The binder, a nanobody, covers a patch on a PemK family protein from Halobacteria where a glycine-containing loop runs between a helix and nearby strands. All structures and changes in binding described here come from computation, and none has been measured.

Target sequence: MSVERGDVVWSDDPFKDGAAGRPWLVLNDEMHPFGDEQHMAVALSTSGHDAAIPIREADWIDGGTPKRSYVLPWAIHSPQRADVTHRQGRLDAAIVTRTVEQLLAYIEPDE

Starting nanobody: DVQLVESGGGLVQPGGSLRLSCAASESIDEDDAMAWYRQGPGEQRELVAVIFSGDRTTYADSVKGRFTISRDNAKNMVYLLMSNLRPEDTAVYYCNRYHGGPWGQGTQVTVSS

Co-folded model of the target and the binder:
Amino acid sequence: MSVERGDVVWSDDPFKDGAAGRPWLVLNDEMHPFGDEQHMAVALSTSGHDAAIPIREADWIDGGTPKRSYVLPWAIHSPQRADVTHRQGRLDAAIVTRTVEQLLAYIEPDE
Amino acid sequence: DVQLVESGGGLVQPGGSLRLSCAASESIDEDDAMAWYRQGPGEQRELVAVIFSGDRTTYADSVKGRFTISRDNAKNMVYLLMSNLRPEDTAVYYCNRYHGGPWGQGTQVTVSS
């Protein structure tokens, strides 16, 4: 299974006990030094938070999530390729770029 | 949990049409994606069509242009209109939430001369 930037994949949730998974938006491209084995991703949630980025139906290139969802640019995880169970869809480059910009704003130093 | 009951299958000639129905035991959340799957003899269950929130739809390549998924949330119904049926469409058809839980009995569609 090929996994690329913009893909939304189902994988484990490291913050939740039990077997439940959740969708993750893949942010990394081919420059990832371990891109064959792991990804850089942020969580999707069905709960709308003030800082979350709403996913509109037009944002989906292909597929979609089982419920309407939001991107959580702060909810970072490095899912292993082997733990990805399936790809749910792919988001347009514009929302991926917006997500990366918001993530960078949280962590980029002032100088 | 919500129970889903499929109906409307039957025997049909190639080129024919059928409309499958899926009745839900409770209200279906408008934000829930609903899907039709099928399983042919000796095959794995495969996704056929999905209807997402806002009624955006996607289809397997093998059925594009021939099948239409729709729903009526007020009646707790999901439908699959199948046109120009081919022998390879022969399968048991199942309705479920997209990536959802337990499967119903399905409804048999047989396309044969």
């Amino acid at each position: 299974m090929s996994v690329e930037r913009g893909d939304v994949v189902w994988s484990d949730d490291p913050f939740k006990d039990g077997a439940a998974g959740r969708p993750w938006l893949v942010l990394n491209d081919e420059m990832h030094p371990f891109g064959d084995e792991q990804h850089m991703a942020v969580a999707l949630s069905t709960s709308g938070h003030d800082a979350a980025i709403p996913i509109r139906e037009a944002d989906w290139i292909d597929g979609g999530t089982p419920k309407r969802s939001y991107v959580l640019p702060w909810a970072i995880h490095s899912p292993q390729r082997a733990d990805v169970t399936h790809r749910q869809g792919r988001l347009d480059a514009a929302i991926v770029t917006r997500t990366v910009e918001q993530l960078l704003a949280y962590i980029e130093p002032d100088e | 949990d919500v129970q889903l009951v499929e109906s409307g299958g039957g025997l049909v000639q190639p080129g024919g049409s059928l409309r499958l129905s899926c009745a839900a035991s409770e209200s279906i959340d408008e934000d829930d994606a609903m899907a039709w799957y099928r399983q042919g003899p000796g095959e794995q269950r495969e996704l056929v069509a999905v209807i997402f929130s806002g009624d955006r739809t996607t289809y397997a390549d093998s059925v594009k242009g021939r099948f239409t998924i729709s729903r009526d949330n007020a009646k707790n119904m999901v439908y699959l209109l199948m046109s120009n049926l081919r022998p390879e469409d022969t399968a048991v058809y199942y309705c479920n939430r997209y990536h959802g839980g337990p499967w119903g009995q399905g409804t048999q569609v047989t396309v044969s001369s």

Residues are numbered sequentially along each chain, with no antibody scheme. At the start, the binder's CDR1 meets target Pro66, Lys67 and Arg68, largely through aspartate salt bridges. CDR2 lies along target Glu57, Trp60, Gly63 and Gly64, and CDR3 reaches Pro66 and His86. Each round makes one replacement in the binder and is compared with the parent sequence, the best design up to that point.

The first round, F52L in CDR2, is predicted to be damaging. Binder Phe52 rests against target Gly63 and Gly64, where the absence of side chains exposes backbone that a flat ring can plausibly cover. The leucine variant cannot be placed reliably on the target, and Phe52 stays.

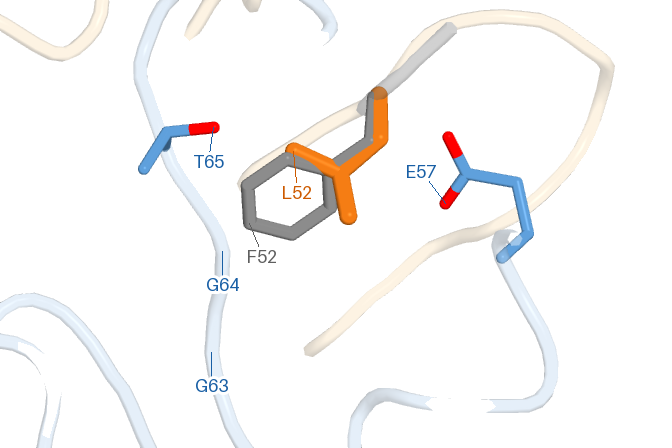
F52L overlaid on the parent's pose near target Glu57, Gly63, Gly64 and Thr65, with the old side chain gray, the new one orange and target residues blue. In every panel, a dashed line is a polar contact in that particular model; a bond that most other predictions lack is treated as absent in the text.

T58F, also in CDR2, is computed to be favorable. Binder Thr58 only grazes target Gly63, and the phenylalanine only grazes Arg87, so its own contacts do not explain the gain. Elsewhere, binder Phe52 adds contact with target Thr65 and binder Arg56 with Asp62. In CDR1, Asp29 loses its salt bridge to target Lys67 and Asp31 approaches the like-charged target Glu57. The variant becomes the parent sequence.

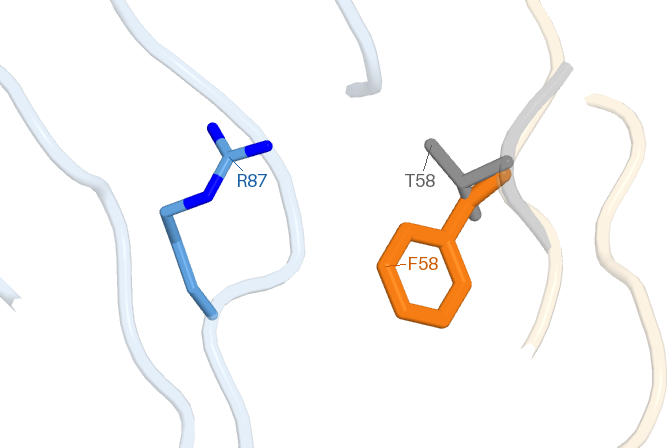
T58F beside target Arg87, with the earlier binder overlaid on the new pose.

With R56G in CDR2, predicted affinity decreases sharply. Binder Arg56 forms a salt bridge with target Glu57, lies against Trp60, Asp62 and Gly63, and hydrogen-bonds to the Gly63 backbone. Glycine offers neither the charge nor the reach for these interactions, and no dependable binding geometry emerges.

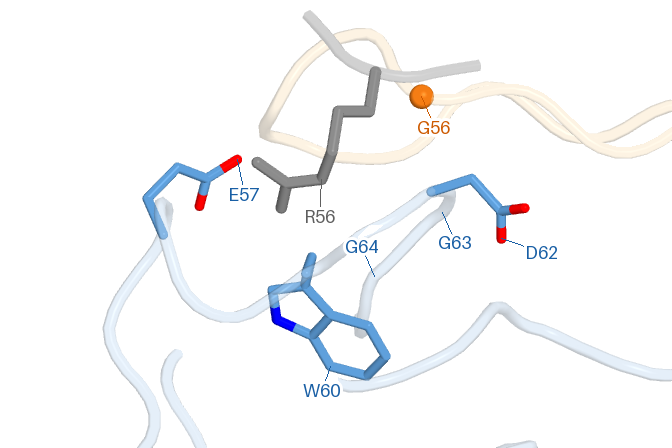
R56G with target Glu57, Trp60, Asp62, Gly63 and Gly64.

Y98L in CDR3 scores above the parent sequence. Binder Tyr98 contacts target Pro66, His86 and Gln88 and hydrogen-bonds to His86, whereas leucine keeps only the nonpolar contact with Pro66. However, binder Thr57 gains a main-chain hydrogen bond with target Gly63, Phe58 reaches target Asp62, and Phe52 reaches Pro66. Binder Asp31 moves away from Glu57, and the salt bridges from Asp31 and Asp32 to target Arg68 and Lys67 disappear. The smaller side chain may let CDR2 settle more closely on the loop. Leu98 is carried forward.

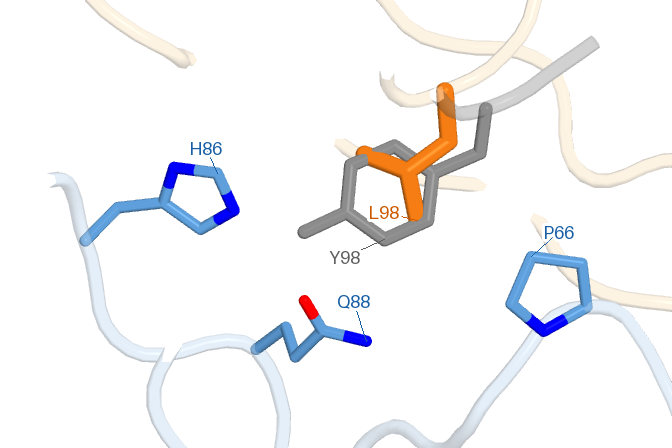
Y98L with target Pro66, His86 and Gln88.

F58N is predicted to be very harmful. In the current parent, binder Phe58 spans Asp62 and Gly63 of the target loop and Arg87, Gln88 and Gly89 of the strand. A small polar amide probably cannot cover both surfaces, and the variant's position on the target is uncertain.

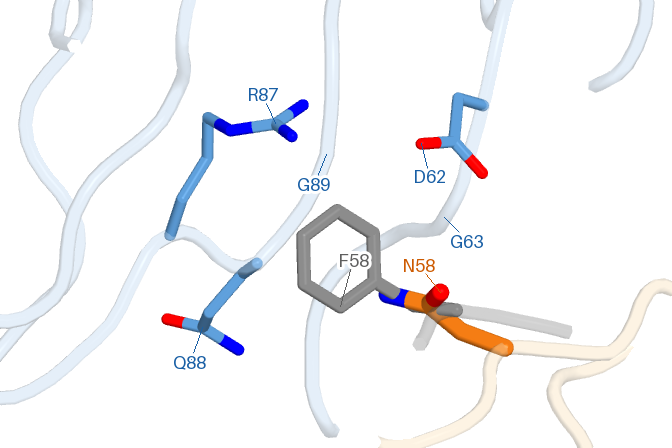
F58N with target Asp62, Gly63, Arg87, Gln88 and Gly89.

Predicted affinity increases with H99N in CDR3. Binder His99 touches target Trp10 and His86 and hydrogen-bonds to His86. Asparagine retains the Trp10 contact and that bond while adding a hydrogen bond to Gln88. Its compact amide, both donor and acceptor, appears well matched to these polar neighbors. Asn99 joins Phe58 and Leu98 in the parent sequence.

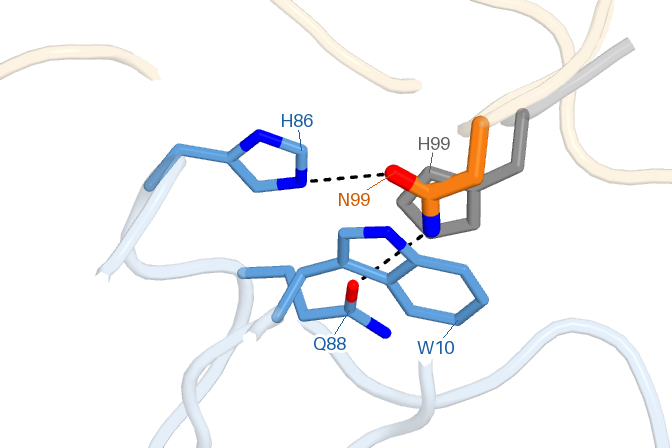
H99N with target Trp10, His86 and Gln88.

The next round, F58S, scores far below the parent. Serine hydrogen-bonds to target Asp62 and the Gly63 backbone but gives up the ring's contacts with the strand. Binder Arg56 also loses its hold on target Trp60 and its hydrogen bond to the Glu57 backbone. The new polar bonds seem a poor exchange for broad packing.

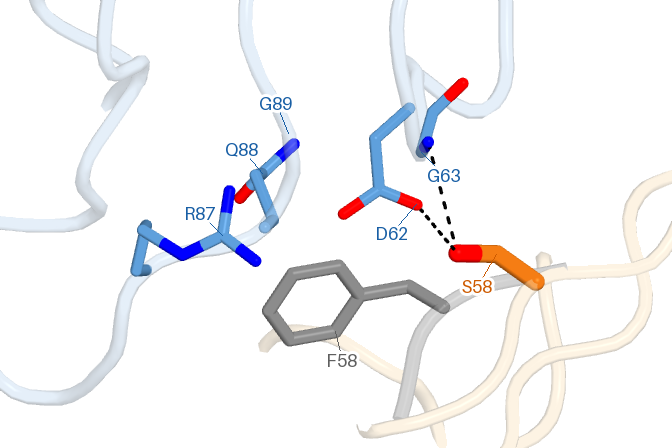
F58S with target Asp62, Gly63, Arg87, Gln88 and Gly89.

L98I is computed to be strongly unfavorable. Isoleucine keeps leucine's contact with target Pro66 and adds Gln88, but neighboring binder Asn99 loses its hydrogen bonds to His86 and Gln88. Since the two side chains are isomers, shape is the likely cause: branching next to the backbone may displace Asn99.

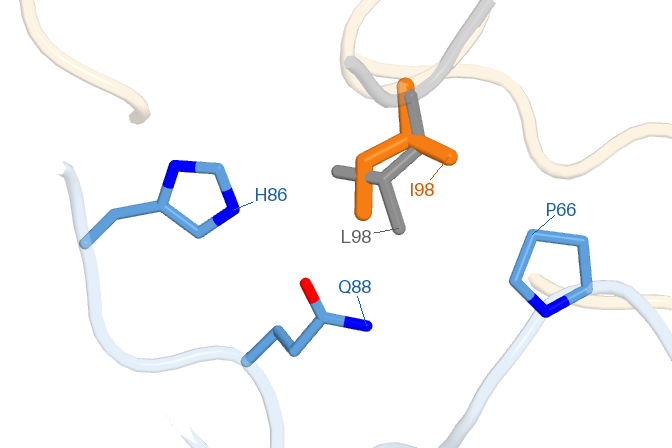
L98I with target Pro66, His86 and Gln88.

F52K is predicted to be severely damaging. Binder Phe52 now covers target Gly63, Gly64 and Thr65, a stretch with no acidic side chain to pair with lysine. The flexible, charged chain is presumably a poor substitute for the ring, and the modelled complex is unreliable.

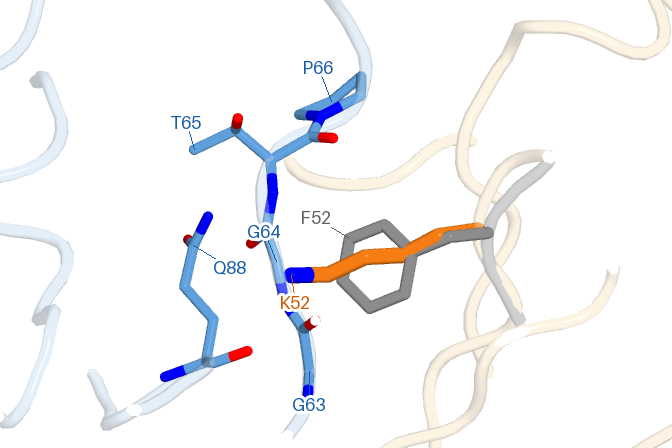
F52K overlaid on the parent's pose near target Gly63, Gly64, Thr65, Pro66 and Gln88.

For R56Y, the computed effect is highly unfavorable. At this stage binder Arg56 pairs with target Glu57, hydrogen-bonds to the backbones of Glu57 and Trp60, and leans against Trp60 and Gly63. Tyrosine supplies bulk without the charge or the multiple donors, and yields no trustworthy pose. Together with the glycine result, this suggests that the guanidinium group matters.

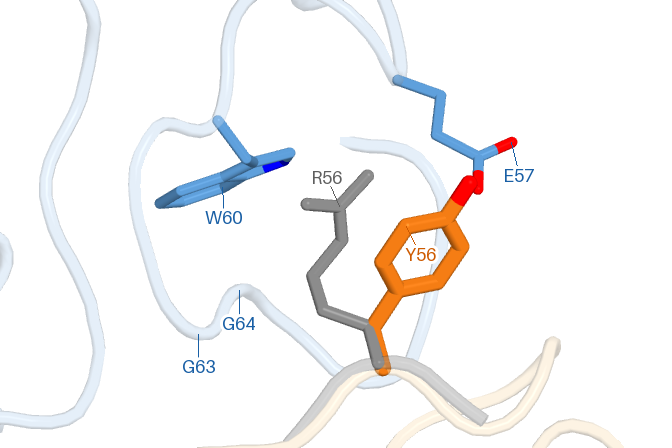
R56Y overlaid on the parent's pose near target Glu57, Trp60, Gly63 and Gly64.

A33G in CDR1 brings a large decrease in predicted affinity. The methyl group of binder Ala33 sits against target Pro66, which glycine scarcely reaches. Binder Arg56 also loses its hydrogen bonds to the target backbone, and Phe58 its contact with Asp62. The methyl may help seat the whole binder, although added backbone flexibility could also contribute.

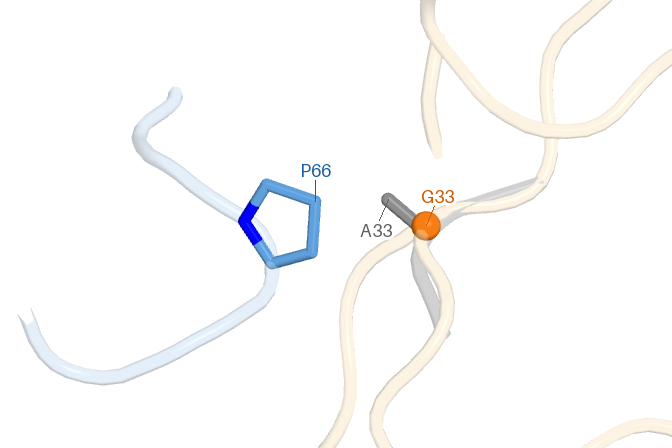
A33G beside target Pro66.

D31W, also in CDR1, is predicted to be tolerated, with essentially no change. Binder Asp31 makes only marginal contact with target Pro66, and tryptophan merely brushes Pro66 and Lys67. The position appears too peripheral for a large ring to add anything, and the parent keeps Asp31.

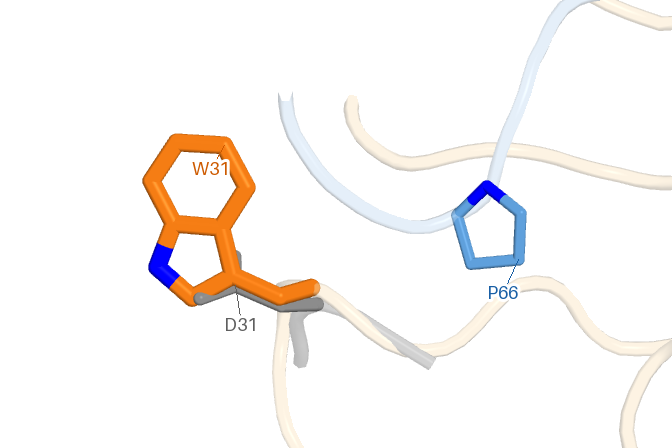
D31W beside target Pro66.

L98A scores well below the parent sequence, by a large margin. Alanine is probably too short to reproduce the contact between binder Leu98 and target Pro66, and the variant finds no convincing placement. The benefit of leucine over tyrosine therefore does not extend to a much smaller residue.

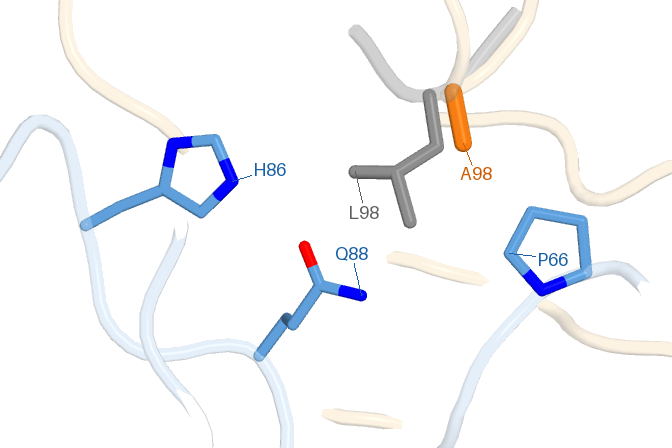
L98A overlaid on the parent's pose near target Pro66, His86 and Gln88.

Predicted affinity decreases steeply with F58L. Leucine preserves the ring's contacts with target Asp62, Gly63, Arg87 and Gln88 but misses Gly89. Although binder Leu98 gains contact with Gln88, the Thr57 hydrogen bond to target Gly63 and the Arg56 bond to the Trp60 backbone are lost, as is the salt bridge from framework Asp61 to target Arg87. Hydrophobicity alone seems insufficient here, and the ring's breadth may keep the surrounding bonds aligned.

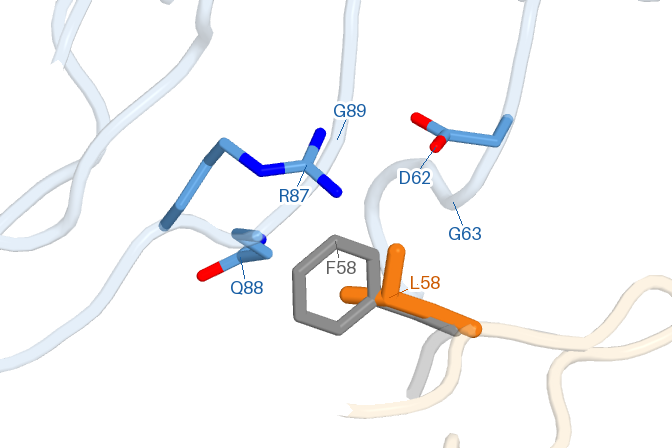
F58L with target Asp62, Gly63, Arg87, Gln88 and Gly89.

N99V is expected to be very harmful. Binder Asn99 touches target Trp10 and hydrogen-bonds to His86 and Gln88. Unlike asparagine or the original histidine, valine has no side-chain group able to make such bonds, which may be why its pose cannot be established with confidence.

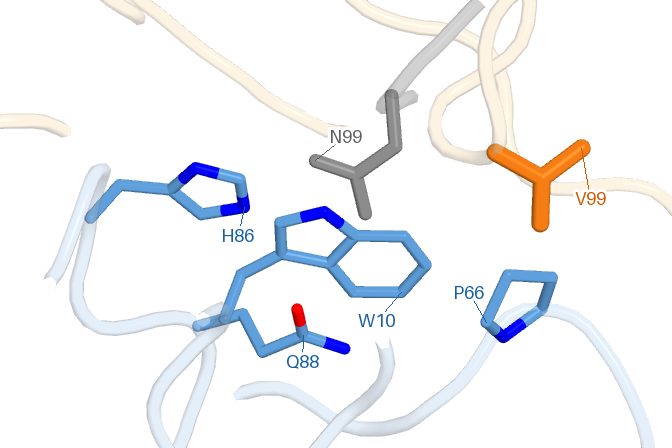
N99V with target Trp10, Pro66, His86 and Gln88.

L98F is computed to be unfavorable, though less so than isoleucine or alanine. Like the original tyrosine, the ring extends beyond target Pro66 to His86 and Gln88, and binder Asn99 loses its hydrogen bond to Gln88. The additional packing apparently comes at the neighbor's expense.

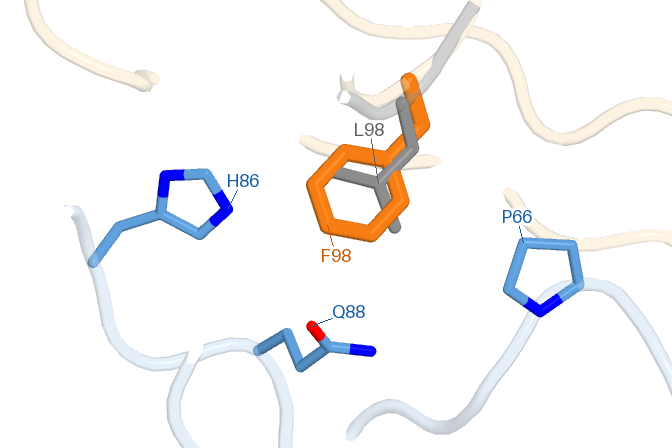
L98F with target Pro66, His86 and Gln88.

F52L, now made in the current parent sequence, is predicted to be strongly damaging. Leucine touches the same target residues as phenylalanine, Gly63, Gly64 and Thr65. Yet binder Arg56 loses its hydrogen bonds to the Glu57 and Trp60 backbones, and binder Leu98 parts from target Pro66. The ring thus appears to help position the binder in a way leucine cannot.

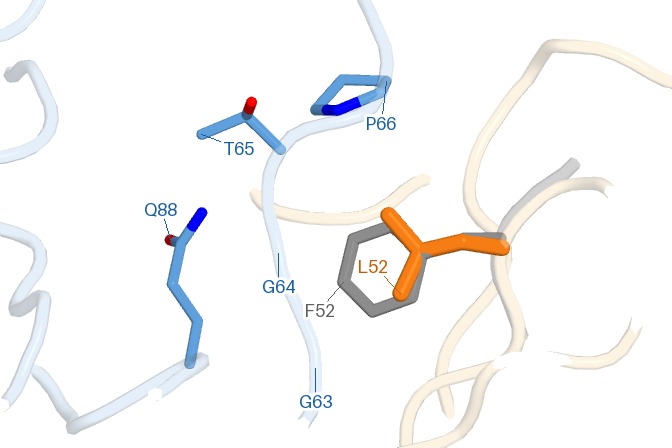
F52L with target Gly63, Gly64, Thr65, Pro66 and Gln88.

The best design overall carries T58F, Y98L and H99N. It scores far above the starting nanobody, and its interface is predicted with confidence.

Final nanobody: DVQLVESGGGLVQPGGSLRLSCAASESIDEDDAMAWYRQGPGEQRELVAVIFSGDRTFYADSVKGRFTISRDNAKNMVYLLMSNLRPEDTAVYYCNRLNGGPWGQGTQVTVSS

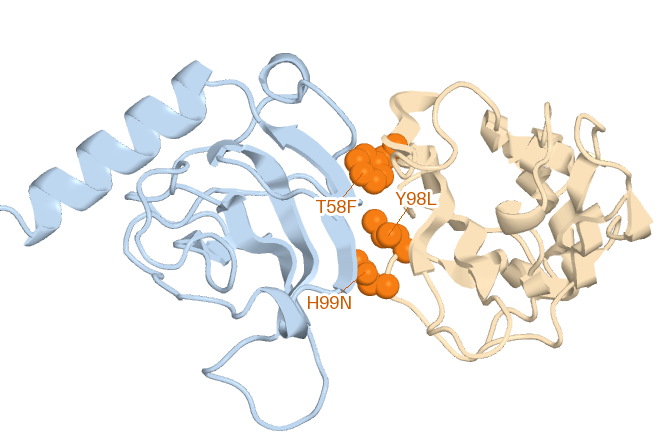
The final complex, with the target pale blue, the binder pale orange and side chains that differ from the start as orange spheres.

The predictions favor a binder that grips the target loop from Trp60 to Pro66 together with the strand from His86 to Gly89. CDR2 carries much of this interface. It needs a flat aromatic ring at position 52 over the target's glycines, another at 58 bridging loop and strand, and arginine at 56 to engage target Glu57 and nearby backbone, while Thr57 pairs its main chain with target Gly63. Target Pro66 is best served by nonpolar side chains of particular size, alanine at binder position 33 and leucine at 98. Position 99 favors a compact amide that bonds to target His86 and Gln88.

The framework adds contacts that no replacement tests: binder Leu47 against target His86, and salt bridges from binder Asp61 and Lys64 to target Arg87 and Asp62. The initial CDR1 salt bridges appear dispensable, and bulk at position 31 brings no predicted gain. The predictions argue against leucine or polar residues in place of either CDR2 ring, removal of the charge at 56, glycine at 33, valine at 99, and a side chain at 98 that is very small, aromatic or branched next to the backbone.